# Editing a minibinder against a CheC-like protein

Our target is a CheC-like protein from Planctomycetia, annotated as an inhibitor of MCP methylation; the sequence may cover just one domain.

Target sequence: MISTEDILTITENVFTTMIDSPVELDNDESDLAAHAPITGCVQIAGEWSGAVLVQTTGDFATQAASKMLMLDQAEVCIEDRQDTMAEIANMIGGNIKSLVPGPSTLSLPTVTTGEDFDIRIFGTTVENSVAMTANGQQLKVIVCRGCE

We start from this 91-residue minibinder: GVIEIEGAEDLSPLQASFKVKGEIFRYVKKRRRDPRIPSSVIIRFRVPVSEELEEYLEDMAENFEFEHRDVDIDLDFDPDENRVDVVVTVN

Predicted starting complex, target first:
């Protein structure tokens, strides 16, 4: 059972350390899908199986890449954003993996961008979805639990 | 070369592991973008060395190498100097 507090704490640690960005709960739960978001995903396979998705805006992904790679925002390319979101998903997902019972492995991260993305997690249900903001940008972390 | 990273002395072991991972990630990206960047570097952190930090960093390094098969990471802990040297090689 992965709580909202666990997700918030993990996300805060990653974002504060890596991006120097405070994170707060977003009570509005804005619809990121309407803004063509960028999504990083890792899968957890083992006694507990599921997936962790990290979604945010393209603008924030550019800001995050700028901070992590020490680049001016104008120098950030699409590949830089994708690599950064993959790393963020890996860090958050890896820490969530440490909370699940039993032995498990973490997949390599995948990143989806663009207006027509459809992320399908095989036979999963959303266990928890936490909407947050970072520097005024929408951020969501979604934990999905797999079906047997 | 040696790259010295400041600001890790007050971080918890977990936060320090994130900081270390981020600096490795940044170097690997620099090297992949510019082949004039050396293939091997020492990244030096000033951080209290604890058993917890060693465990976090060893796990991080193994996972990083799994995810980035062209990267080798060696860790050198010096508790007396509150120092961790991270040797990063991009093949």
């Amino acid at each position: 059972m992965i709580s909202t507090e666990d997700i918030l704490t993990i996300t805060e640690n990653v974002f504060t350390t890596m991006i120097d960005s405070p994170v707060e709960l977003d009570n509005d739960e804005s619809d990121l899908a309407a803004h063509a978001p960028i999504t990083g995903c890792v899968q957890i396979a083992g006694e507990w199986s599921g997936a962790v998705l990290v979604q945010t805006t393209g603008d924030f992904a550019t800001q995050a890449a700028s901070k992590m790679l020490m680049l001016d925002q104008a120098e950030v390319c699409i590949e830089d954003r994708q690599d950064t979101m993959a790393e963020i998903a890996n860090m958050i997902g890896g820490n969530i993996k440490s909370l699940v019972p039993g032995p498990s492995t973490l997949s390599l991260p995948t990143v989806t961008t663009g207006e027509d993305f459809d992320i399908r997690i095989f036979g999963t249900t959303v266990e928890n979805s936490v909407a947050m903001t970072a520097n005024g940008q929408q951020l969501k972390v979604i934990v999905c639990r797999g079906c047997e | 070369g040696v790259i010295e990273i400041e600001g890790a002395e007050d971080l918890s072991p977990l936060q320090a592991s994130f900081k270390v991972k981020g600096e490795i990630f940044r170097y690997v990206k620099k090297r992949r973008r510019d082949p004039r960047i050396p293939s091997s570097v020492i990244i030096r952190f000033r951080v209290p060395v604890s058993e917890e930090l060693e465990e976090y960093l060893e796990d991080m390094a193994e996972n990083f190498e799994f995810e980035h098969r062209d990267v080798d990471i060696d860790l050198d802990f010096d508790p007396d100097e509150n120092r961790v040297d991270v040797v990063v090689t991009v093949n």

The site on the target is mostly helical. It offers nonpolar side chains such as M68, L69 and M91, an acidic stretch formed by D80, D83 and E87, and the amides of N13, N90 and N95. Our binder lays its first helix across this surface, while its second helix reaches toward target L108.

Every structure here, and every gain, loss or tie, is computed rather than measured. We compare each variant with the baseline, meaning the best design so far.

## 1. E4D/V47M

We begin with E4D/V47M, and predicted binding is improved. Binder position 4, in the first strand, and position 47, in a loop, have no steady contact with the target before or after. Binder F25 gains packing against target T84, so the effect may be indirect. This variant becomes our baseline.

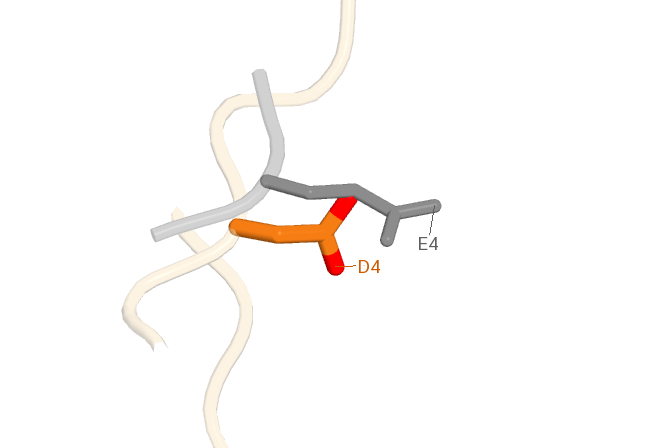
E4D, with no target residue near enough to draw; close-ups show old side chains in gray, new ones in orange and target residues in blue. Dashes in these pictures mark polar contacts in a single prediction; the description keeps to bonds found in a majority of the models.

## 2. F25R/E67D

With F25R/E67D, the modelled interface deteriorates sharply. In the baseline, F25 on the first helix rests against target M68, L69, D83, T84 and E87, while E67 on the second touches target L108 and P109. The variant cannot be placed reliably. Arginine might seem suited to the nearby acids, but it probably fits the nonpolar part of this patch poorly, though E67D may contribute too.

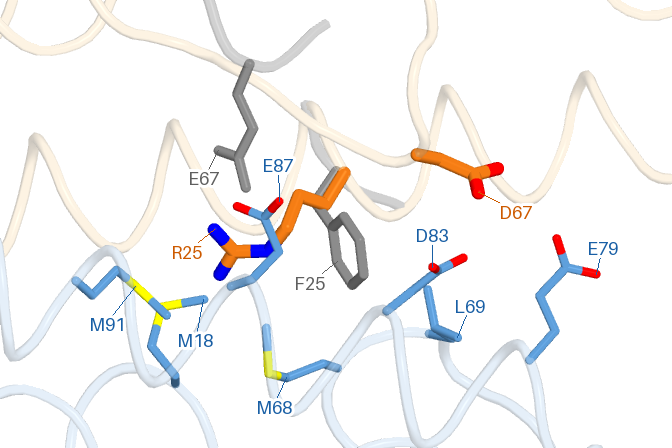
F25R/E67D laid onto the earlier pose, with target M68, L69, D83 and E87.

## 3. E55R

The charge reversal E55R ranks lower. Neither side chain makes steady contact with the target from this spot on the second helix. Binder F25 loses its packing on target T84, but the contacts do not reveal why.

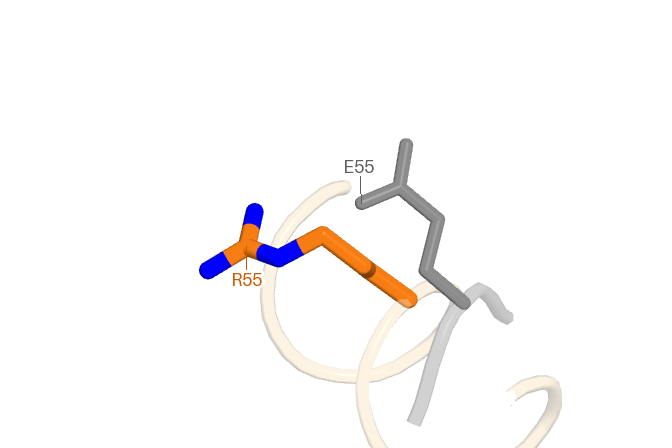
E55R, with no target residue close enough to show.

## 4. F25L/R26K

Next comes F25L/R26K, and predicted affinity falls steeply. Binder R26, beside F25, normally hydrogen-bonds to the backbone of target M68 and lies against L69 and M70. After the edits, no dependable binding arrangement emerges. Leucine stays nonpolar and lysine stays positive, which suggests that shape or hydrogen-bonding geometry matters at one or both positions.

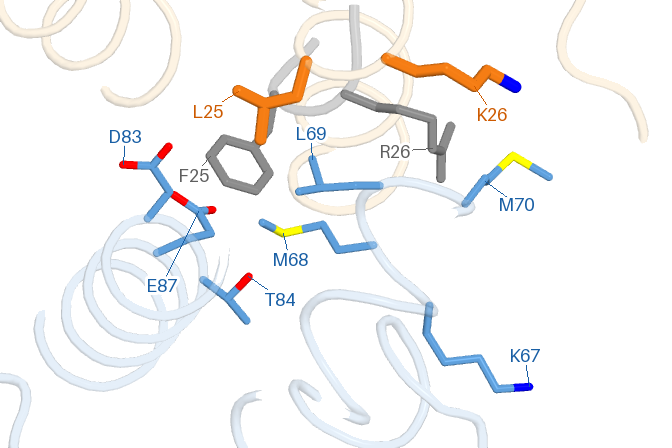
F25L/R26K beside target M68, L69, M70 and E87.

## 5. K21Q/P48E

For K21Q/P48E, the modelled interface improves. On the first helix, K21 forms a salt bridge with target E87, hydrogen-bonds to N90 and touches M91. Glutamine keeps the M91 contact and hydrogen-bonds to both E87 and N90, as suits an amide that can donate and accept.

Binder loop position 48 stays out of contact. Elsewhere, binder L14, N63 and F64 gain packing on target N13, L106 and E87, respectively, while binder N63 loses its bond to target N90 and binder E67 leaves target L108. We cannot apportion the credit, and both edits carry forward.

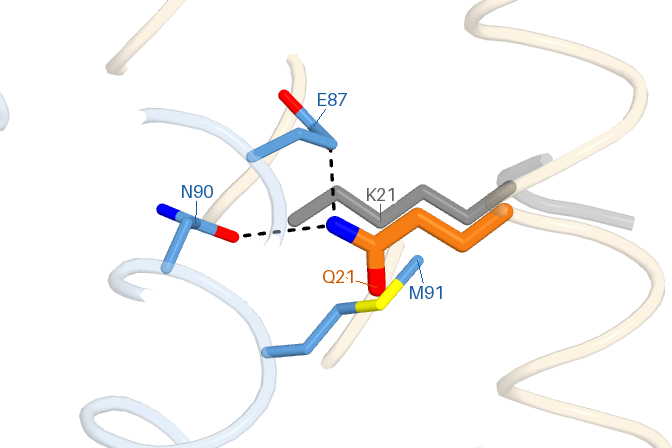
K21Q with target E87, N90 and M91.

## 6. R26M/F66L

R26M/F66L is predicted to impair binding severely. Methionine cannot reproduce the hydrogen bond from binder R26 to the target M68 backbone, and leucine replaces a second-helix ring lying against target L106, S107 and L108. The binder's placement becomes uncertain, and either edit could be responsible.

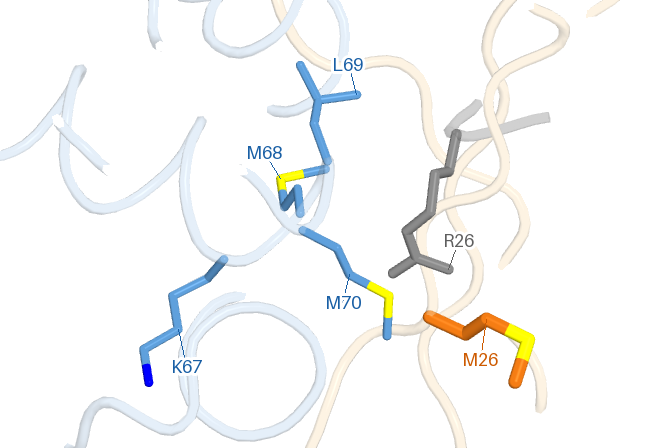
R26M superimposed on the earlier pose, near target M68, L69 and M70.

## 7. F25M/R33Y

When we try F25M/R33Y, predicted binding is greatly reduced. The first helix gives up both the ring at 25 and the positive charge at 33 that pairs with target D80. With no trustworthy pose to inspect, we can only infer that flexible methionine replaces the ring poorly, that the salt bridge matters, or both.

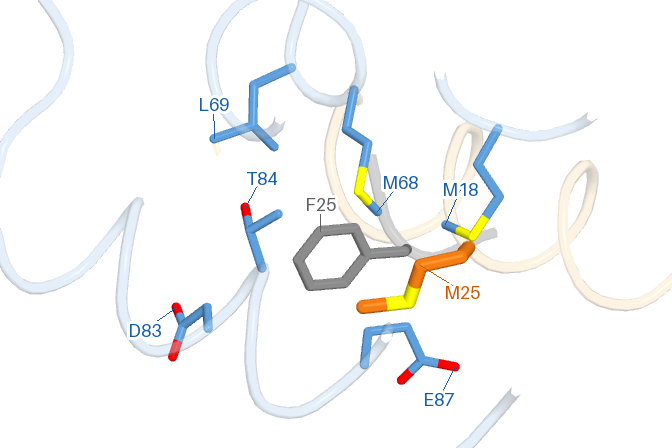
F25M among target M68, L69, D83, T84 and E87.

## 8. Q15N

With Q15N alone, predicted affinity falls. Glutamine on the first helix only grazes target N13 and T17. The shorter asparagine settles against N13, but binder L14 loses its own contact with that residue, and binder F18 loses target M18. One closer contact seems to come at the expense of neighbouring packing.

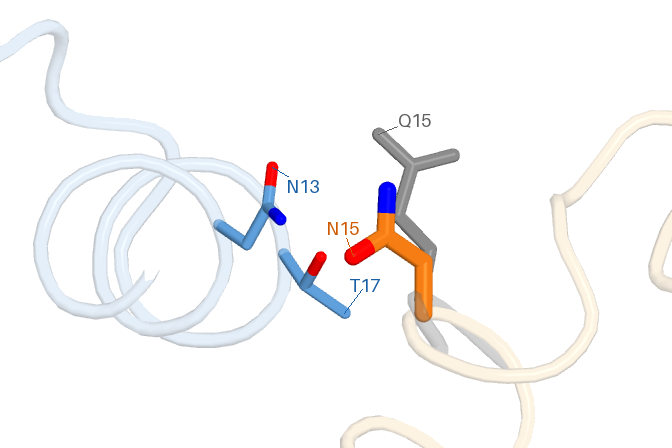
Q15N next to target N13 and T17.

## 9. F25L/F64L

F25L/F64L ranks far lower. Both binder rings, one from each helix, lie against target E87 in the baseline, and with leucines there the complex cannot be modelled with confidence. Smaller side chains may leave this surface poorly covered. Every replacement of F25 so far fares badly, although always alongside another edit.

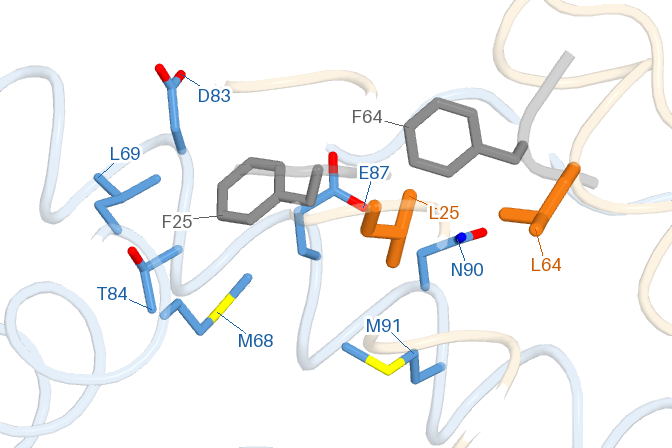
F25L/F64L with target L69, D83, E87, N90 and M91.

## 10. K19E/R26M

The modelled interface deteriorates badly with K19E/R26M. On the first helix, K19 touches target T17 and R26 bonds to the target M68 backbone; the variant's own contacts are too uncertain to read. Losing that bond is one plausible cause, and making the helix more negative beside an acidic site is another.

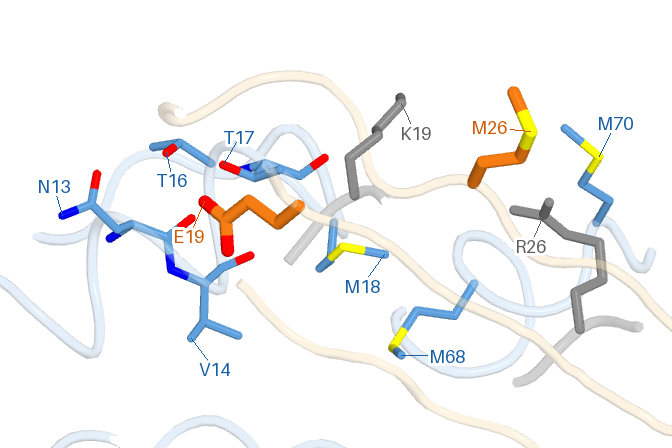
K19E/R26M laid onto the earlier pose, with target T17, M18, M68 and M70.

## 11. F66N

Now take F66N: predicted affinity rises, and we have a new baseline. The binder's phenylalanine packs against target L106, S107 and L108, whereas asparagine merely brushes L108. Contacts alone do not explain the gain. The ring is evidently dispensable in the model, which points toward R26M as the likelier problem in variant 6.

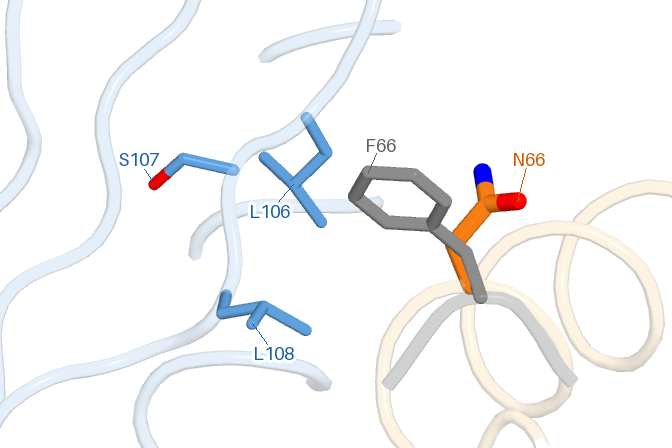
F66N alongside target L106, S107 and L108.

## 12. I24M/F45A

I24M/F45A is predicted to improve binding, and both edits join the baseline. Neither position 24, in the first helix, nor 45, in the second strand, steadily contacts the target before or after.

Yet binder K19 gains a hydrogen bond to the target T17 backbone, binder K29 adds packing on target D80, and the binder N63 backbone bonds to target N90. In exchange, binder Q15 loses a bond to target N13, and binder Q21 loses packing on target E87. Perhaps changes within the binder adjust how its helices sit.

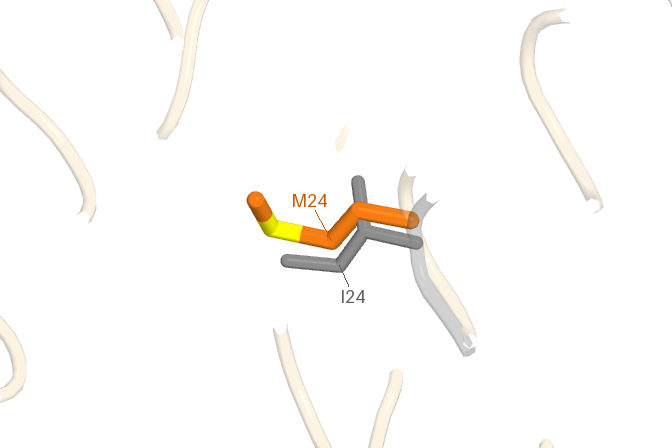
I24M, with no target residue within drawing distance.

## 13. K29N/N66W

With K29N/N66W, predicted binding is strongly reduced. K29, on the first helix, forms salt bridges with target D80 and D83; asparagine retains only the contact with target L69. Binder W66 gains a hydrogen bond to the target L106 backbone, while binder N63 loses its bond to target N90. The missing salt bridges seem the likeliest cause, though the bulky tryptophan may share the blame.

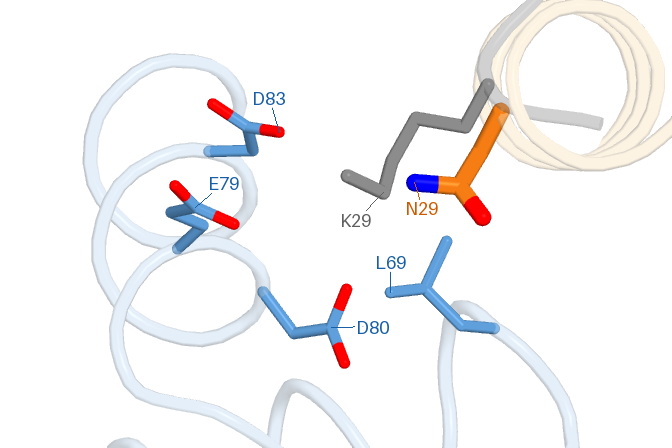
K29N facing target L69, E79, D80 and D83.

## 14. F64A/E67D

F64A/E67D, both on the second helix, ranks lower. Alanine loses the ring's contact with target E87, and the shorter aspartate trades target N90 and P109 for L108. Hydrogen bonds from binder Q21 and N63 to target N90 also disappear, as does one from binder H68 to target E87. Together, the edits appear to loosen this polar network.

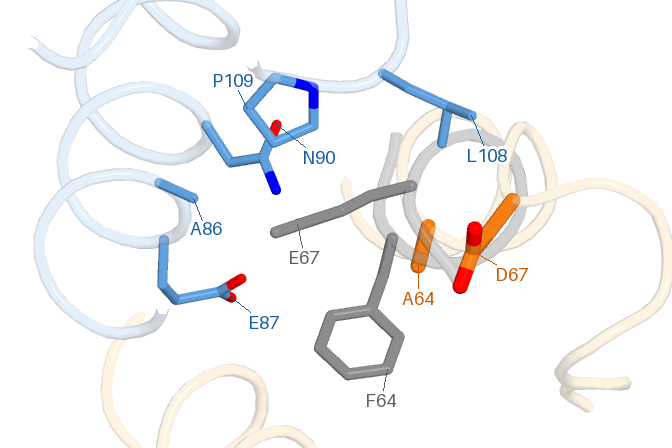
F64A/E67D near target E87, N90, L108 and P109.

## 15. K19E/K29I

Predicted affinity falls a long way with K19E/K29I. The binder's lysines engage target T17 and the D80 and D83 pair, respectively, and without them no convincing pose is found. Isoleucine cannot form salt bridges, so the result fits a need for positive charge at 29, without clearing K19E.

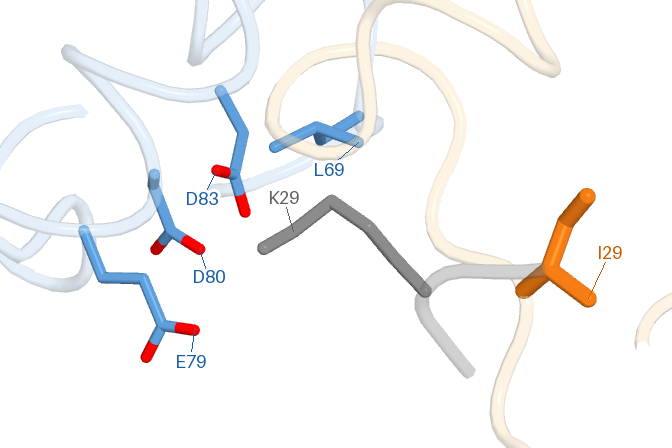
K29I overlaid on the earlier pose, beside target L69, D80 and D83.

## 16. L14R/K29E

L14R/K29E is predicted to impair binding greatly. In the baseline, L14 on the first helix touches target N13, while binder K29 pairs with target D80 and D83. The variant's position on the target is unresolved, but glutamate at 29 would be expected to repel those acids. We cannot separate out the arginine's effect.

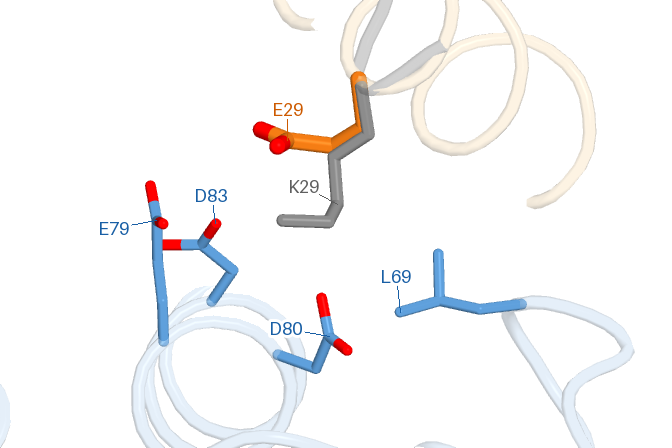
K29E placed on the earlier pose, with target L69, E79, D80 and D83.

## 17. D10E

D10E leaves predicted binding essentially unchanged. This binder loop position keeps its charge and has no steady target contact either way. Binder K29 loses packing on target D80 but keeps its salt bridges. We retain the baseline, with D10.

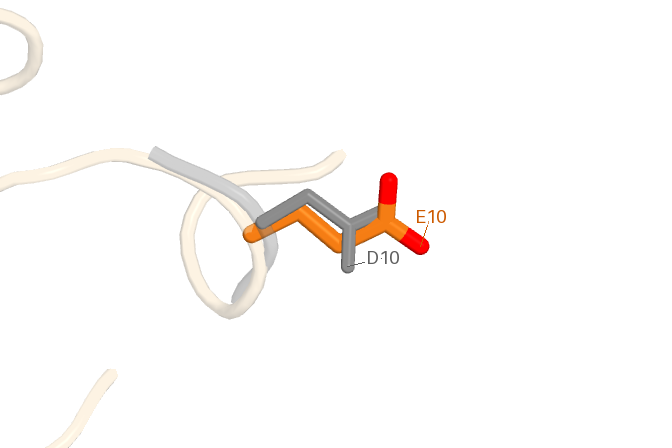
D10E, with no target residue nearby to draw.

## 18. L14F/N63S

For L14F/N63S, the modelled interface deteriorates substantially. Binder F14 reaches beyond target N13 to I10 and N95. On the second helix, S63 still hydrogen-bonds to target N90 but lacks asparagine's packing on target L106, and binder Q21 loses its bond to N90. Those losses may outweigh the added packing, though they do not clearly explain so large a drop.

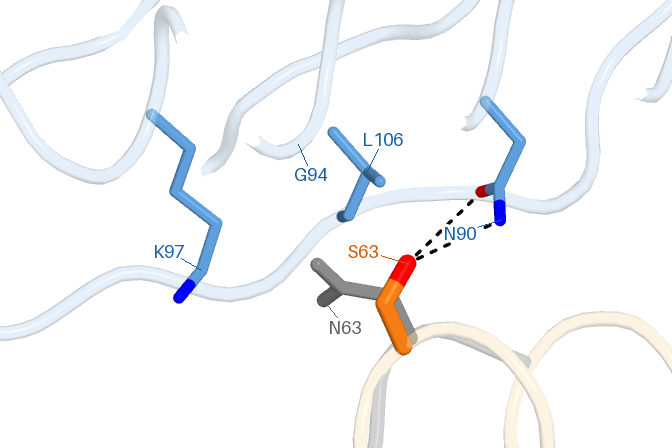
N63S with target N90, G94, K97 and L106.

## What the predictions favor

The best design is variant 12, which carries E4D/K21Q/I24M/F45A/V47M/P48E/F66N. It ranks far higher than the start, and its interface is predicted with confidence.

Final sequence: GVIDIEGAEDLSPLQASFKVQGEMFRYVKKRRRDPRIPSSVIIRARMEVSEELEEYLEDMAENFENEHRDVDIDLDFDPDENRVDVVVTVN

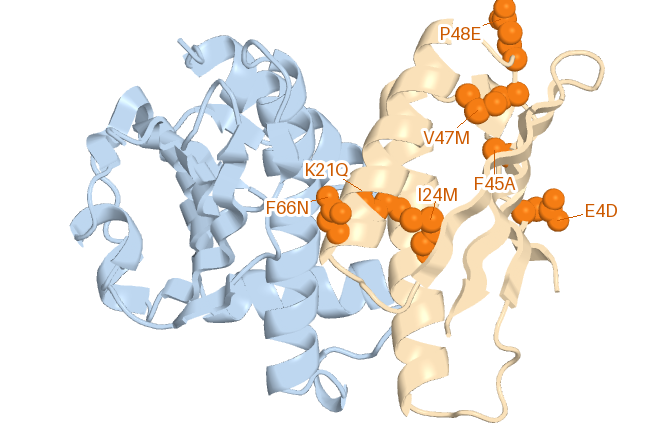
The final complex, with the target in pale blue, the binder in pale orange and side chains that differ from the start as orange spheres.

So what does this target want? On the binder's first helix, the predictions favor an aromatic ring at 25 against target M68 and L69, arginine at 26 for the target M68 backbone, and positive side chains at 29 and 33 for the acidic patch around target D80. These preferences are inferred from paired edits. Binder F18 packs broadly around target V14 and M91, but is never varied.

Around target E87 and N90, the favored binder offers hydrogen-bonding side chains at 21 and 67, supported by N63 and the F64 ring. At binder position 66, small, polar asparagine does better than phenylalanine, and positions outside the interface can matter in either direction.

The predictions argue against shortening binder Q15, reversing the charge of E55, or trimming F64 and E67 together. Above all, they favor leaving binder F25, R26 and K29 in place, since every variant that replaces one ranks far lower.